Designing a minibinder against aminoglycoside N(6')-acetyltransferase type 1

The target is aminoglycoside N(6')-acetyltransferase type 1, with this sequence: MRPARDHELGQVASLRWHWVHDQPYGGANLPNHDDYVTAAAAWARTHGDSHVAFVARSSGSAIGMAWLALLERVPAPDRMQRLNGDLQSCYVLREFRGRGVGSRLVAAVLQEARRRGCEHVTVHASPLSVPMYERAGFEHNPELLWSVTDGP

The starting binder: SRERFAFDTPEEYAEMEAMLARYTANYRAALEKYNPGLSDEEKEARIAEFIEYNTGDLYNDYYIKHFGRSPWDQ

Folding the sequences together gives this model.
Amino acid sequence: MRPARDHELGQVASLRWHWVHDQPYGGANLPNHDDYVTAAAAWARTHGDSHVAFVARSSGSAIGMAWLALLERVPAPDRMQRLNGDLQSCYVLREFRGRGVGSRLVAAVLQEARRRGCEHVTVHASPLSVPMYERAGFEHNPELLWSVTDGP
Amino acid sequence: SRERFAFDTPEEYAEMEAMLARYTANYRAALEKYNPGLSDEEKEARIAEFIEYNTGDLYNDYYIKHFGRSPWDQ
Repeated sequence: MRPARDHELGQVASLRWHWVHDQPYGGANLPNHDDYVTAAAAWARTHGDSHVAFVARSSGSAIGMAWLALLERVPAPDRMQRLNGDLQSCYVLREFRGRGVGSRLVAAVLQEARRRGCEHVTVHASPLSVPMYERAGFEHNPELLWSVTDGP
Repeated sequence: SRERFAFDTPEEYAEMEAMLARYTANYRAALEKYNPGLSDEEKEARIAEFIEYNTGDLYNDYYIKHFGRSPWDQ
């Protein structure tokens, strides 16, 4: 499994659209599928330095996707170039779940993060997927904290 | 299509069942802590989905260990 090519980015965007619309709290005024796919694929083509997409296939059909976001860190006195990764939007079509497709996407993300010299990779996992990430080597770190910032 | 069953030595089966039981206990605890408003029916439905998903993933891991490929490749 490898990073998605430019011609595959529409399929990645389509899977993300379905991921959002599978959520119970989706907003009422979301763009339609084709408008989102067009805009998100165009965005992805110009953000390859900061966001890498991955696609999983079965019989030629795209069945899952994931994203690696890259974040430059503040330079240290002994290292001017520092990079972290964040695994985002790992999604597999419902009928293909429980077959290790997500694990293969995660492995591909981690391999790419290592190739790019990421110091760490983080994930905000759904509770359903936590065992998959643990088996992939993600650890629960009590020093990593997060705060809700999306106001009232 | 149905997934193929894993190789069952008594030891591997026991290991897989223990991992699944631990995962499930942790997931149930998280649901009760962070989603206290779920009805018993909703909670058990989520736990059933969790078990189904993670059983399939564990089967895939054991199959790869024995054959070097996923049972769903090809």

All structures here are computed, as is every verdict on whether a mutation strengthens, weakens or maintains binding; nothing is measured.

Q: What happens when leucine 58, in the binder's second helix, is mutated to glutamate?

A: The modelled interface deteriorates sharply. Leu58 lies against the target's Arg135, and with glutamate there the binder has no reliable predicted placement. An acid beside an arginine looks attractive, but the binder's Asp57 and Asp61 already pair with Arg135. Leucine probably supplies nonpolar cover that more negative charge cannot replace. The starting design remains the running best.

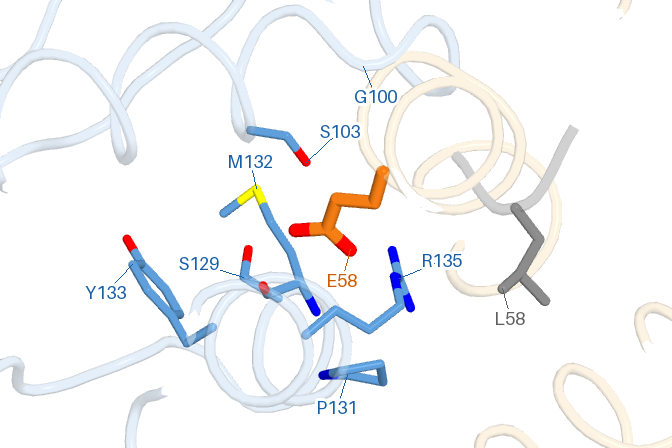
Leucine 58 to glutamate, overlaid on the earlier pose near the target's Pro131 and Arg135, with the old side chain gray, the new one orange and target residues blue. Here and below, any dashes link polar atoms that lie close in one sampled model; a bond that most other predictions lack is treated as absent in the text.

Q: How does the binder fare with glycine 56 to phenylalanine and leucine 58 to asparagine, both in the second helix?

A: The modelled interface deteriorates badly, leaving no dependable pose. Gly56 only grazes the target's Gly98, and a ring may not fit there. Asparagine also removes the hydrophobic side chain beside the target's Arg135. Either mutation could be responsible.

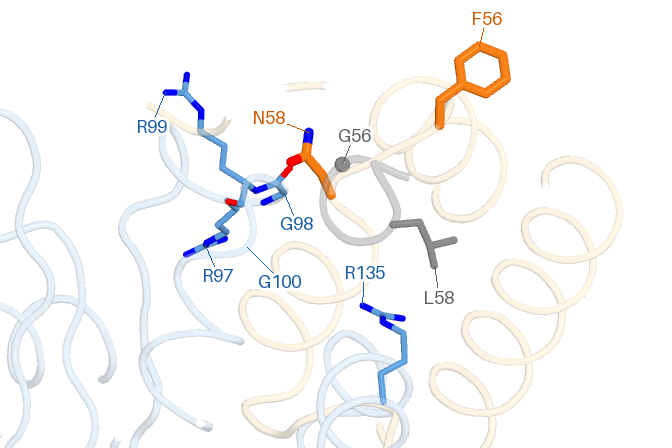
Glycine 56 to phenylalanine and leucine 58 to asparagine, overlaid on the earlier pose near the target's Gly98 and Arg135.

Q: What about tyrosine 53 to arginine with aspartate 61 to arginine, on the same helix?

A: This pair makes the modelled interface deteriorate steeply, and its geometry becomes uncertain. Tyr53 rests against the target's Arg97 and Leu128, while Asp61 forms a salt bridge with the target's Arg135. Both mutations put positive charge beside an arginine, so repulsion is a plausible cause.

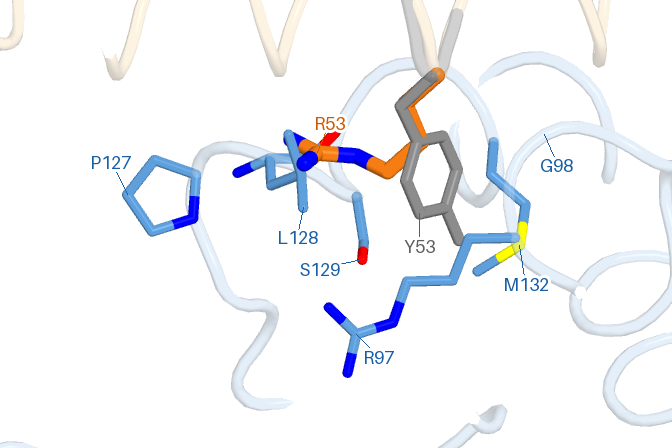
Tyrosine 53 to arginine, overlaid on the earlier pose near the target's Arg97 and Leu128.

Q: What comes of asparagine 54 to isoleucine in the second helix, plus serine 70 to aspartate in the binder's tail?

A: A large deterioration of the modelled interface follows, with no trustworthy pose. Asn54 touches the target's Pro131 and hydrogen bonds to the backbone of its Leu128, a bond isoleucine's side chain cannot make. Ser70 merely brushes the target's Arg99. The two effects cannot be separated.

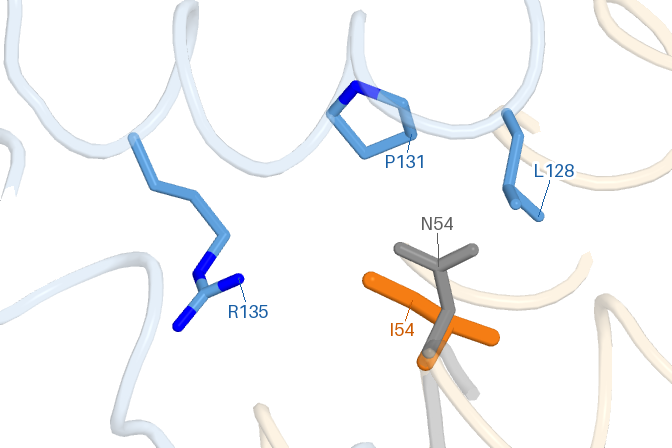
Asparagine 54 to isoleucine, with the target's Leu128, Pro131 and Arg135.

Q: Suppose the helix neighbours change together, glycine 56 to tyrosine and aspartate 57 to glutamine?

A: The modelled interface deteriorates greatly, and the binder cannot be placed with confidence. Asp57 hydrogen bonds to the backbone of the target's Gly100 and pairs with its Arg135. Glutamine lacks the charge for that salt bridge, while tyrosine may crowd the target's Gly98.

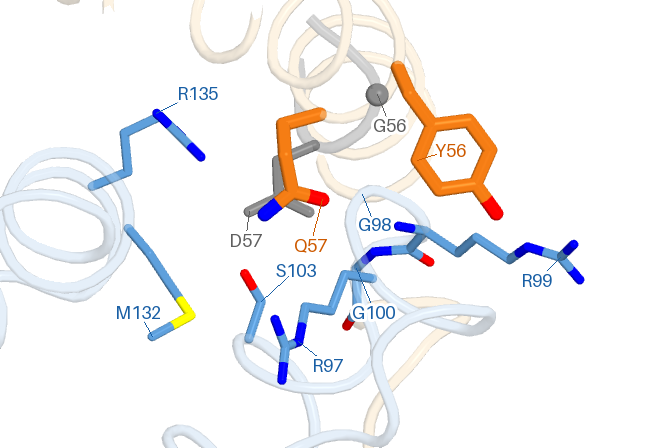
Glycine 56 to tyrosine and aspartate 57 to glutamine, overlaid on the earlier pose near the target's Gly98, Gly100 and Arg135.

Q: How do tyrosine 53 to phenylalanine and asparagine 54 to tryptophan affect the second helix's fit?

A: The modelled interface deteriorates heavily, and no convincing arrangement emerges. Phenylalanine removes only a hydroxyl from the residue facing the target's Arg97 and Leu128. Tryptophan puts a double ring where a small amide meets the target's Leu128 and Pro131, making it the likelier culprit, though neither is tested alone.

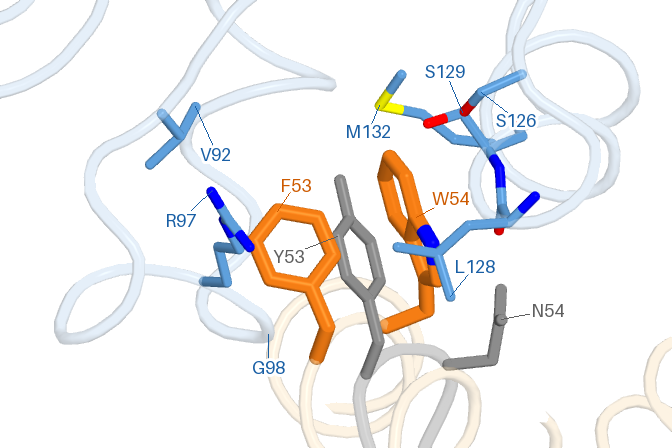
Tyrosine 53 to phenylalanine and asparagine 54 to tryptophan, overlaid on the earlier pose near the target's Arg97 and Leu128.

Q: What follows from phenylalanine 50 to serine in the second helix and tryptophan 72 to lysine in the tail?

A: The deterioration in the modelled interface is severe, and the pose is unresolved. Phe50 covers the target's Leu128 and Pro131, and Trp72 leans on its Arg99. Serine is probably too small and polar for the hydrophobic patch, and lysine brings like charges together.

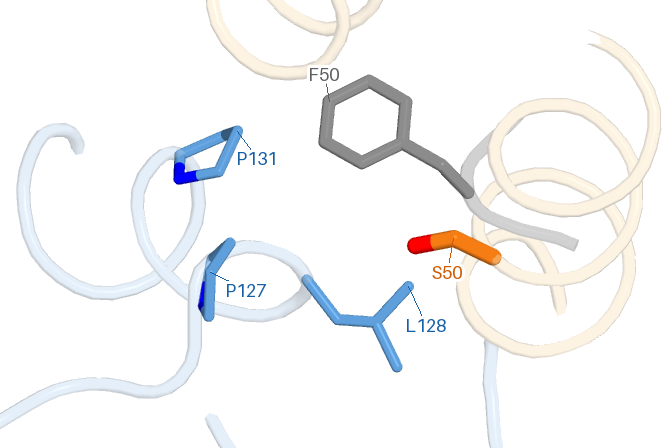
Phenylalanine 50 to serine, overlaid on the earlier pose near the target's Pro127, Leu128 and Pro131.

Q: What does glutamate 3 to tyrosine do, in the loop at the binder's N-terminus?

A: The modelled interface is essentially unchanged. Neither side chain makes lasting contact with the target, which probably explains the indifference. The mutation is not kept.

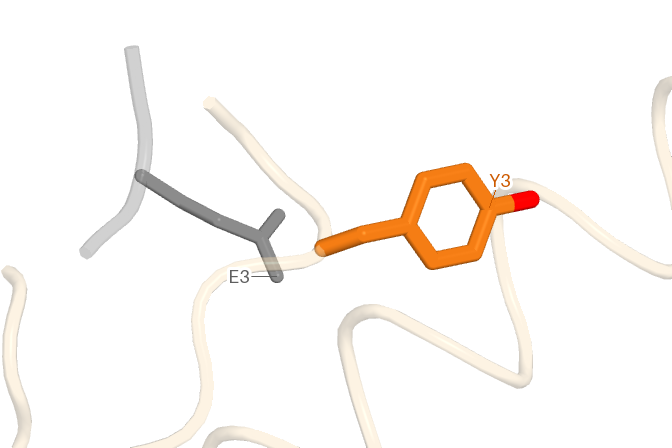
Glutamate 3 to tyrosine, with the old binder overlaid on the new pose and no target residue near enough to draw.

Q: Next, what about asparagine 54 to leucine and glycine 56 to threonine, both in the second helix?

A: The modelled interface deteriorates markedly, with no credible placement. Leucine gives up the amide that bonds to the backbone of the target's Leu128. Threonine adds a branched side chain close to the target's Gly98. Either could unseat the helix.

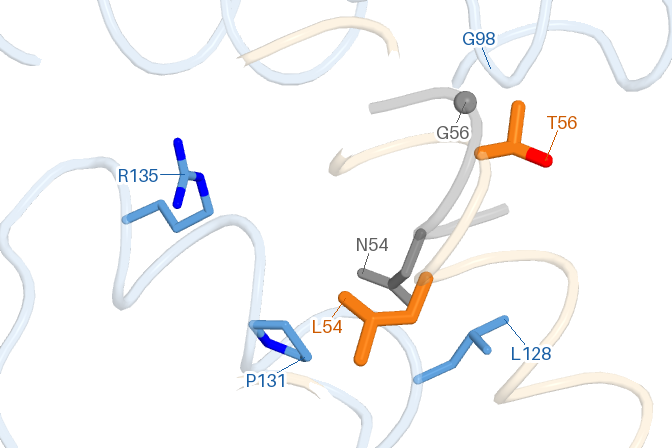
Asparagine 54 to leucine and glycine 56 to threonine, with the target's Gly98, Leu128 and Pro131.

Q: How does that helix respond to tyrosine 53 to histidine together with leucine 58 to glutamate?

A: By a wide margin the modelled interface deteriorates, and the pose is again uncertain. Histidine offers a smaller ring to the target's Arg97 and Leu128. However, replacing Leu58 with glutamate beside the target's Arg135 is damaging by itself, so this trial says little about histidine.

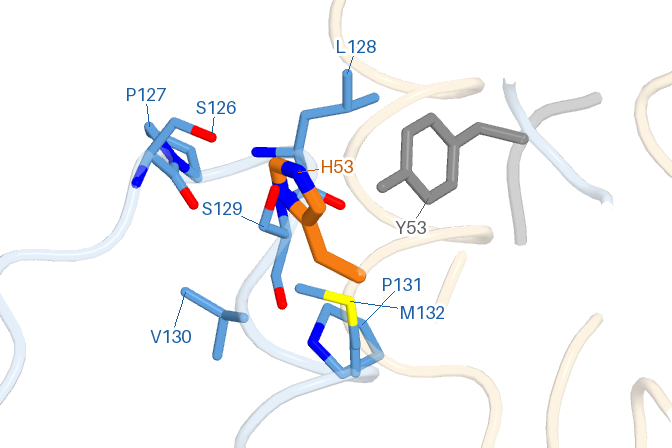
Tyrosine 53 to histidine, overlaid on the earlier pose near the target's Pro127, Leu128 and Pro131.

Q: And tyrosine 53 to glutamate, alone, in the same helix?

A: The modelled interface improves. Glu53 keeps the contact with the target's Arg97 but leaves its Leu128. Elsewhere, the binder's Tyr27 now meets that leucine, Ala30 reaches the target's Pro127, and Asp57 settles against the target's Gly98. The binder's Asn54 loses its hydrogen bond to the Leu128 backbone, so that bond is evidently dispensable here.

Negative charge may suit the neighbourhood of Arg97, although no salt bridge to it appears, and dropping the ring may let the helices sit differently. This design becomes the running best.

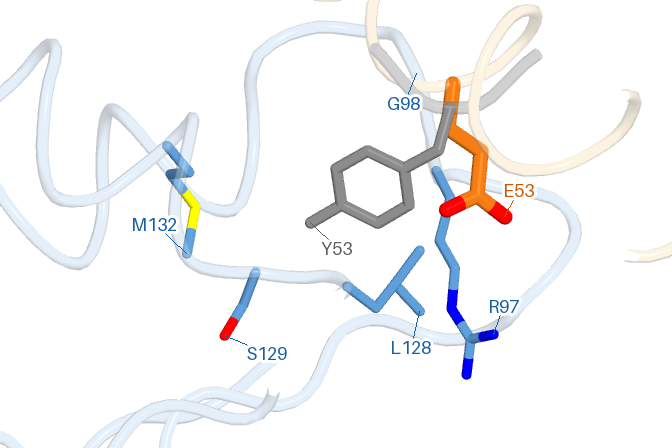
Tyrosine 53 to glutamate, with the target's Arg97, Gly98 and Leu128.

Q: With Glu53 in place, what does glycine 56 to alanine do in the second helix?

A: The modelled interface deteriorates sharply. Alanine presses against the target's Gly98, which glycine only skims. The binder's Met19 gains contact with the target's Arg135, and its Asn60 bonds to the Gly98 backbone. But the binder's Glu49 loses a salt bridge to the target's Arg94, Glu53 parts from the target's Arg97, and Asp57 leaves Gly98. Even a methyl group seems enough to shift the helix against this target loop.

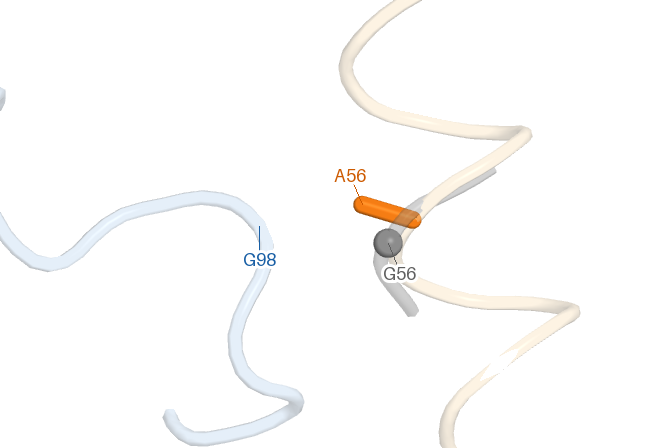
Glycine 56 to alanine, with the target's Gly98.

Q: What is the effect of phenylalanine 50 to isoleucine in the second helix and aspartate 73 to tyrosine in the tail?

A: Together they make the modelled interface deteriorate drastically, with no settled pose. Isoleucine stays hydrophobic but may cover the target's Leu128 and Pro131 less well than a flat ring. Tyrosine cannot make Asp73's salt bridge with the target's Arg104. The blame cannot be divided.

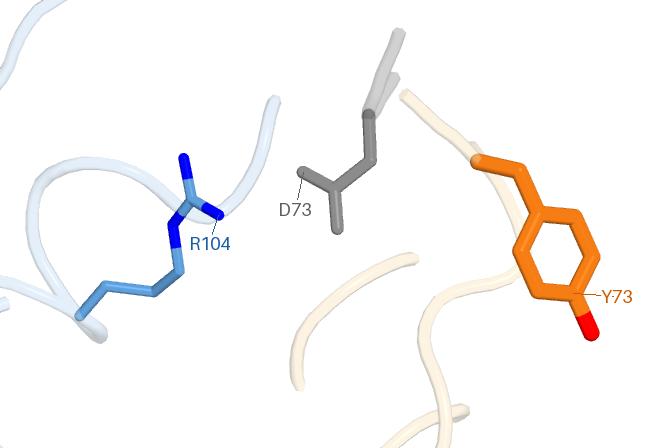
Aspartate 73 to tyrosine, overlaid on the earlier pose near the target's Arg104.

Q: What if the second helix takes glutamate 53 to aspartate and aspartate 57 to threonine?

A: The modelled interface deteriorates a great deal. The shorter Asp53 hardly reaches the target's Arg97. In the running best, Asp57 touches the target's Gly98, hydrogen bonds to the backbone of its Arg99 and Gly100, and pairs with its Arg135. Thr57 keeps only glancing contacts around that loop. Reach and charge may both matter, but the mutations are not isolated.

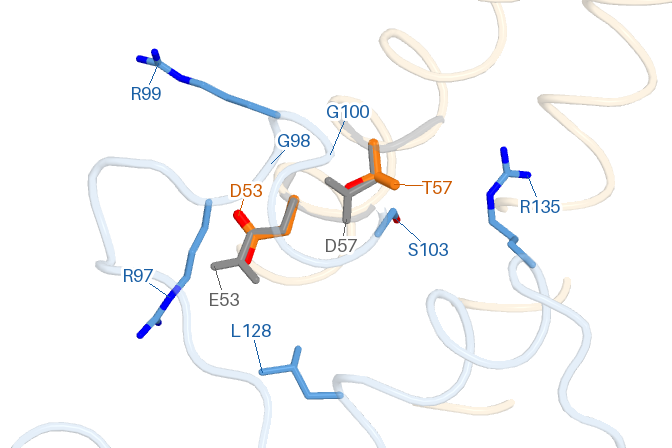
Glutamate 53 to aspartate and aspartate 57 to threonine, with the target's Arg97, Gly98, Arg99, Gly100 and Arg135.

Q: How about leucine 58 to glutamine and asparagine 60 to tyrosine, further along that helix?

A: Here the modelled interface deteriorates severely, and the binder's position is unreliable. Glutamine is another polar replacement for the leucine against the target's Arg135. Asn60 nestles beside the target's Arg99 and Gly100, where tyrosine may be too bulky.

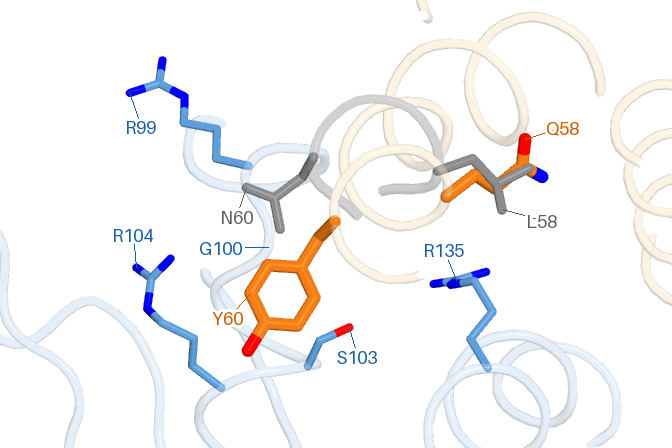
Leucine 58 to glutamine and asparagine 60 to tyrosine, overlaid on the earlier pose near the target's Arg99, Gly100 and Arg135.

Q: What results from asparagine 35 to glutamate, in the loop between the binder's helices, and asparagine 54 to glutamine, in the second helix?

A: The modelled interface improves. Position 35 has no persistent target contact before or after, and Gln54 touches the target's Pro131 just as Asn54 does. The contacts therefore do not explain the gain, and neither mutation can claim it alone. Both join Glu53 in the running best.

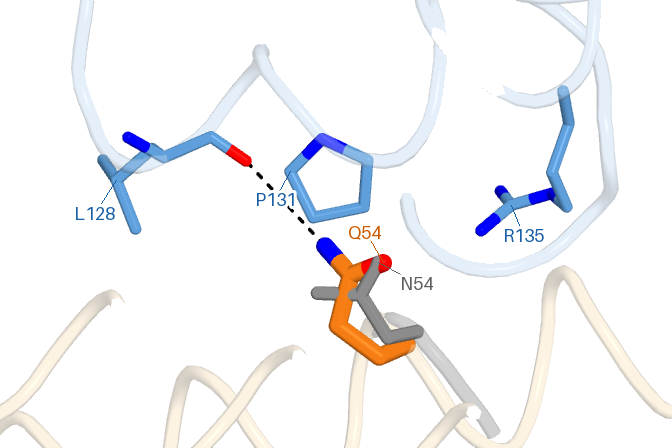
Asparagine 54 to glutamine, with the target's Leu128, Pro131 and Arg135.

Q: What happens with alanine 30 to aspartate in the first helix and glycine 56 to serine in the second?

A: The modelled interface deteriorates substantially. Asp30 still touches the target's Pro127, but brings a charge to a nonpolar ring. Ser56 sits against the target's Gly98 and hydrogen bonds to its backbone, while the binder's Glu53 loses the target's Arg97. Alanine at 56 causes the same loss, suggesting that a side chain here displaces the helix, though Asp30 may contribute.

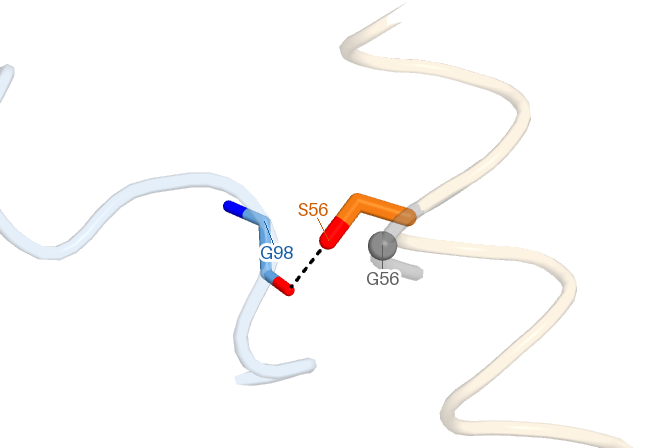
Glycine 56 to serine, with the target's Gly98.

The best design overall carries asparagine 35 to glutamate, tyrosine 53 to glutamate and asparagine 54 to glutamine. Its modelled interface is confidently placed and greatly improved over the start.

Its sequence: SRERFAFDTPEEYAEMEAMLARYTANYRAALEKYEPGLSDEEKEARIAEFIEEQTGDLYNDYYIKHFGRSPWDQ

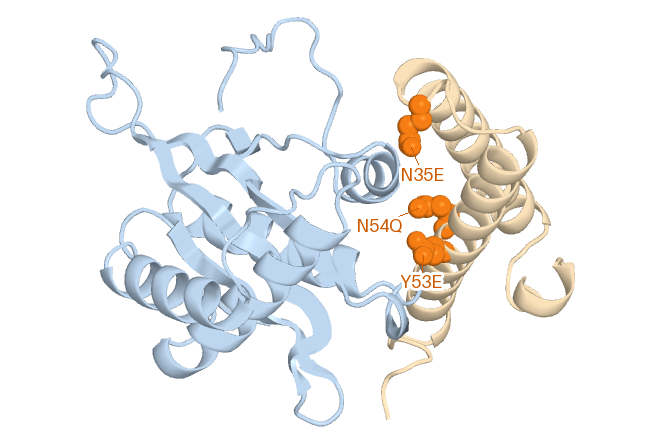
The whole final complex, with the target pale blue, the binder pale orange and side chains that differ from the start as orange spheres.

The predictions favor a binder that meets this target's arginines with acids: Asp57 and Asp61 at the target's Arg135, Glu49 at its Arg94, and Glu53 against its Arg97. Asp57 also holds the backbone of the target's Arg99 and Gly100, with the binder's Asn60 and Trp72 alongside. The binder's Arg22 pairs with the target's Glu134, though that position is untested.

The target's helical patch of Pro127, Leu128 and Pro131 is covered by the binder's aromatic Tyr23, Tyr27 and Phe50, its small Ala30 and the amide side chain of Gln54. Tyr23 also hydrogen bonds to the target's Arg135, beside which the predictions favor nonpolar leucine at binder position 58.

The clearest things to avoid in the binder are a side chain at 56, even alanine, and glutamate at 58. Paired mutations also caution, less firmly, against positive charge facing the target's arginines, shortening Glu53, replacing Asp57 or Phe50, and putting hydrophobic residues at 54.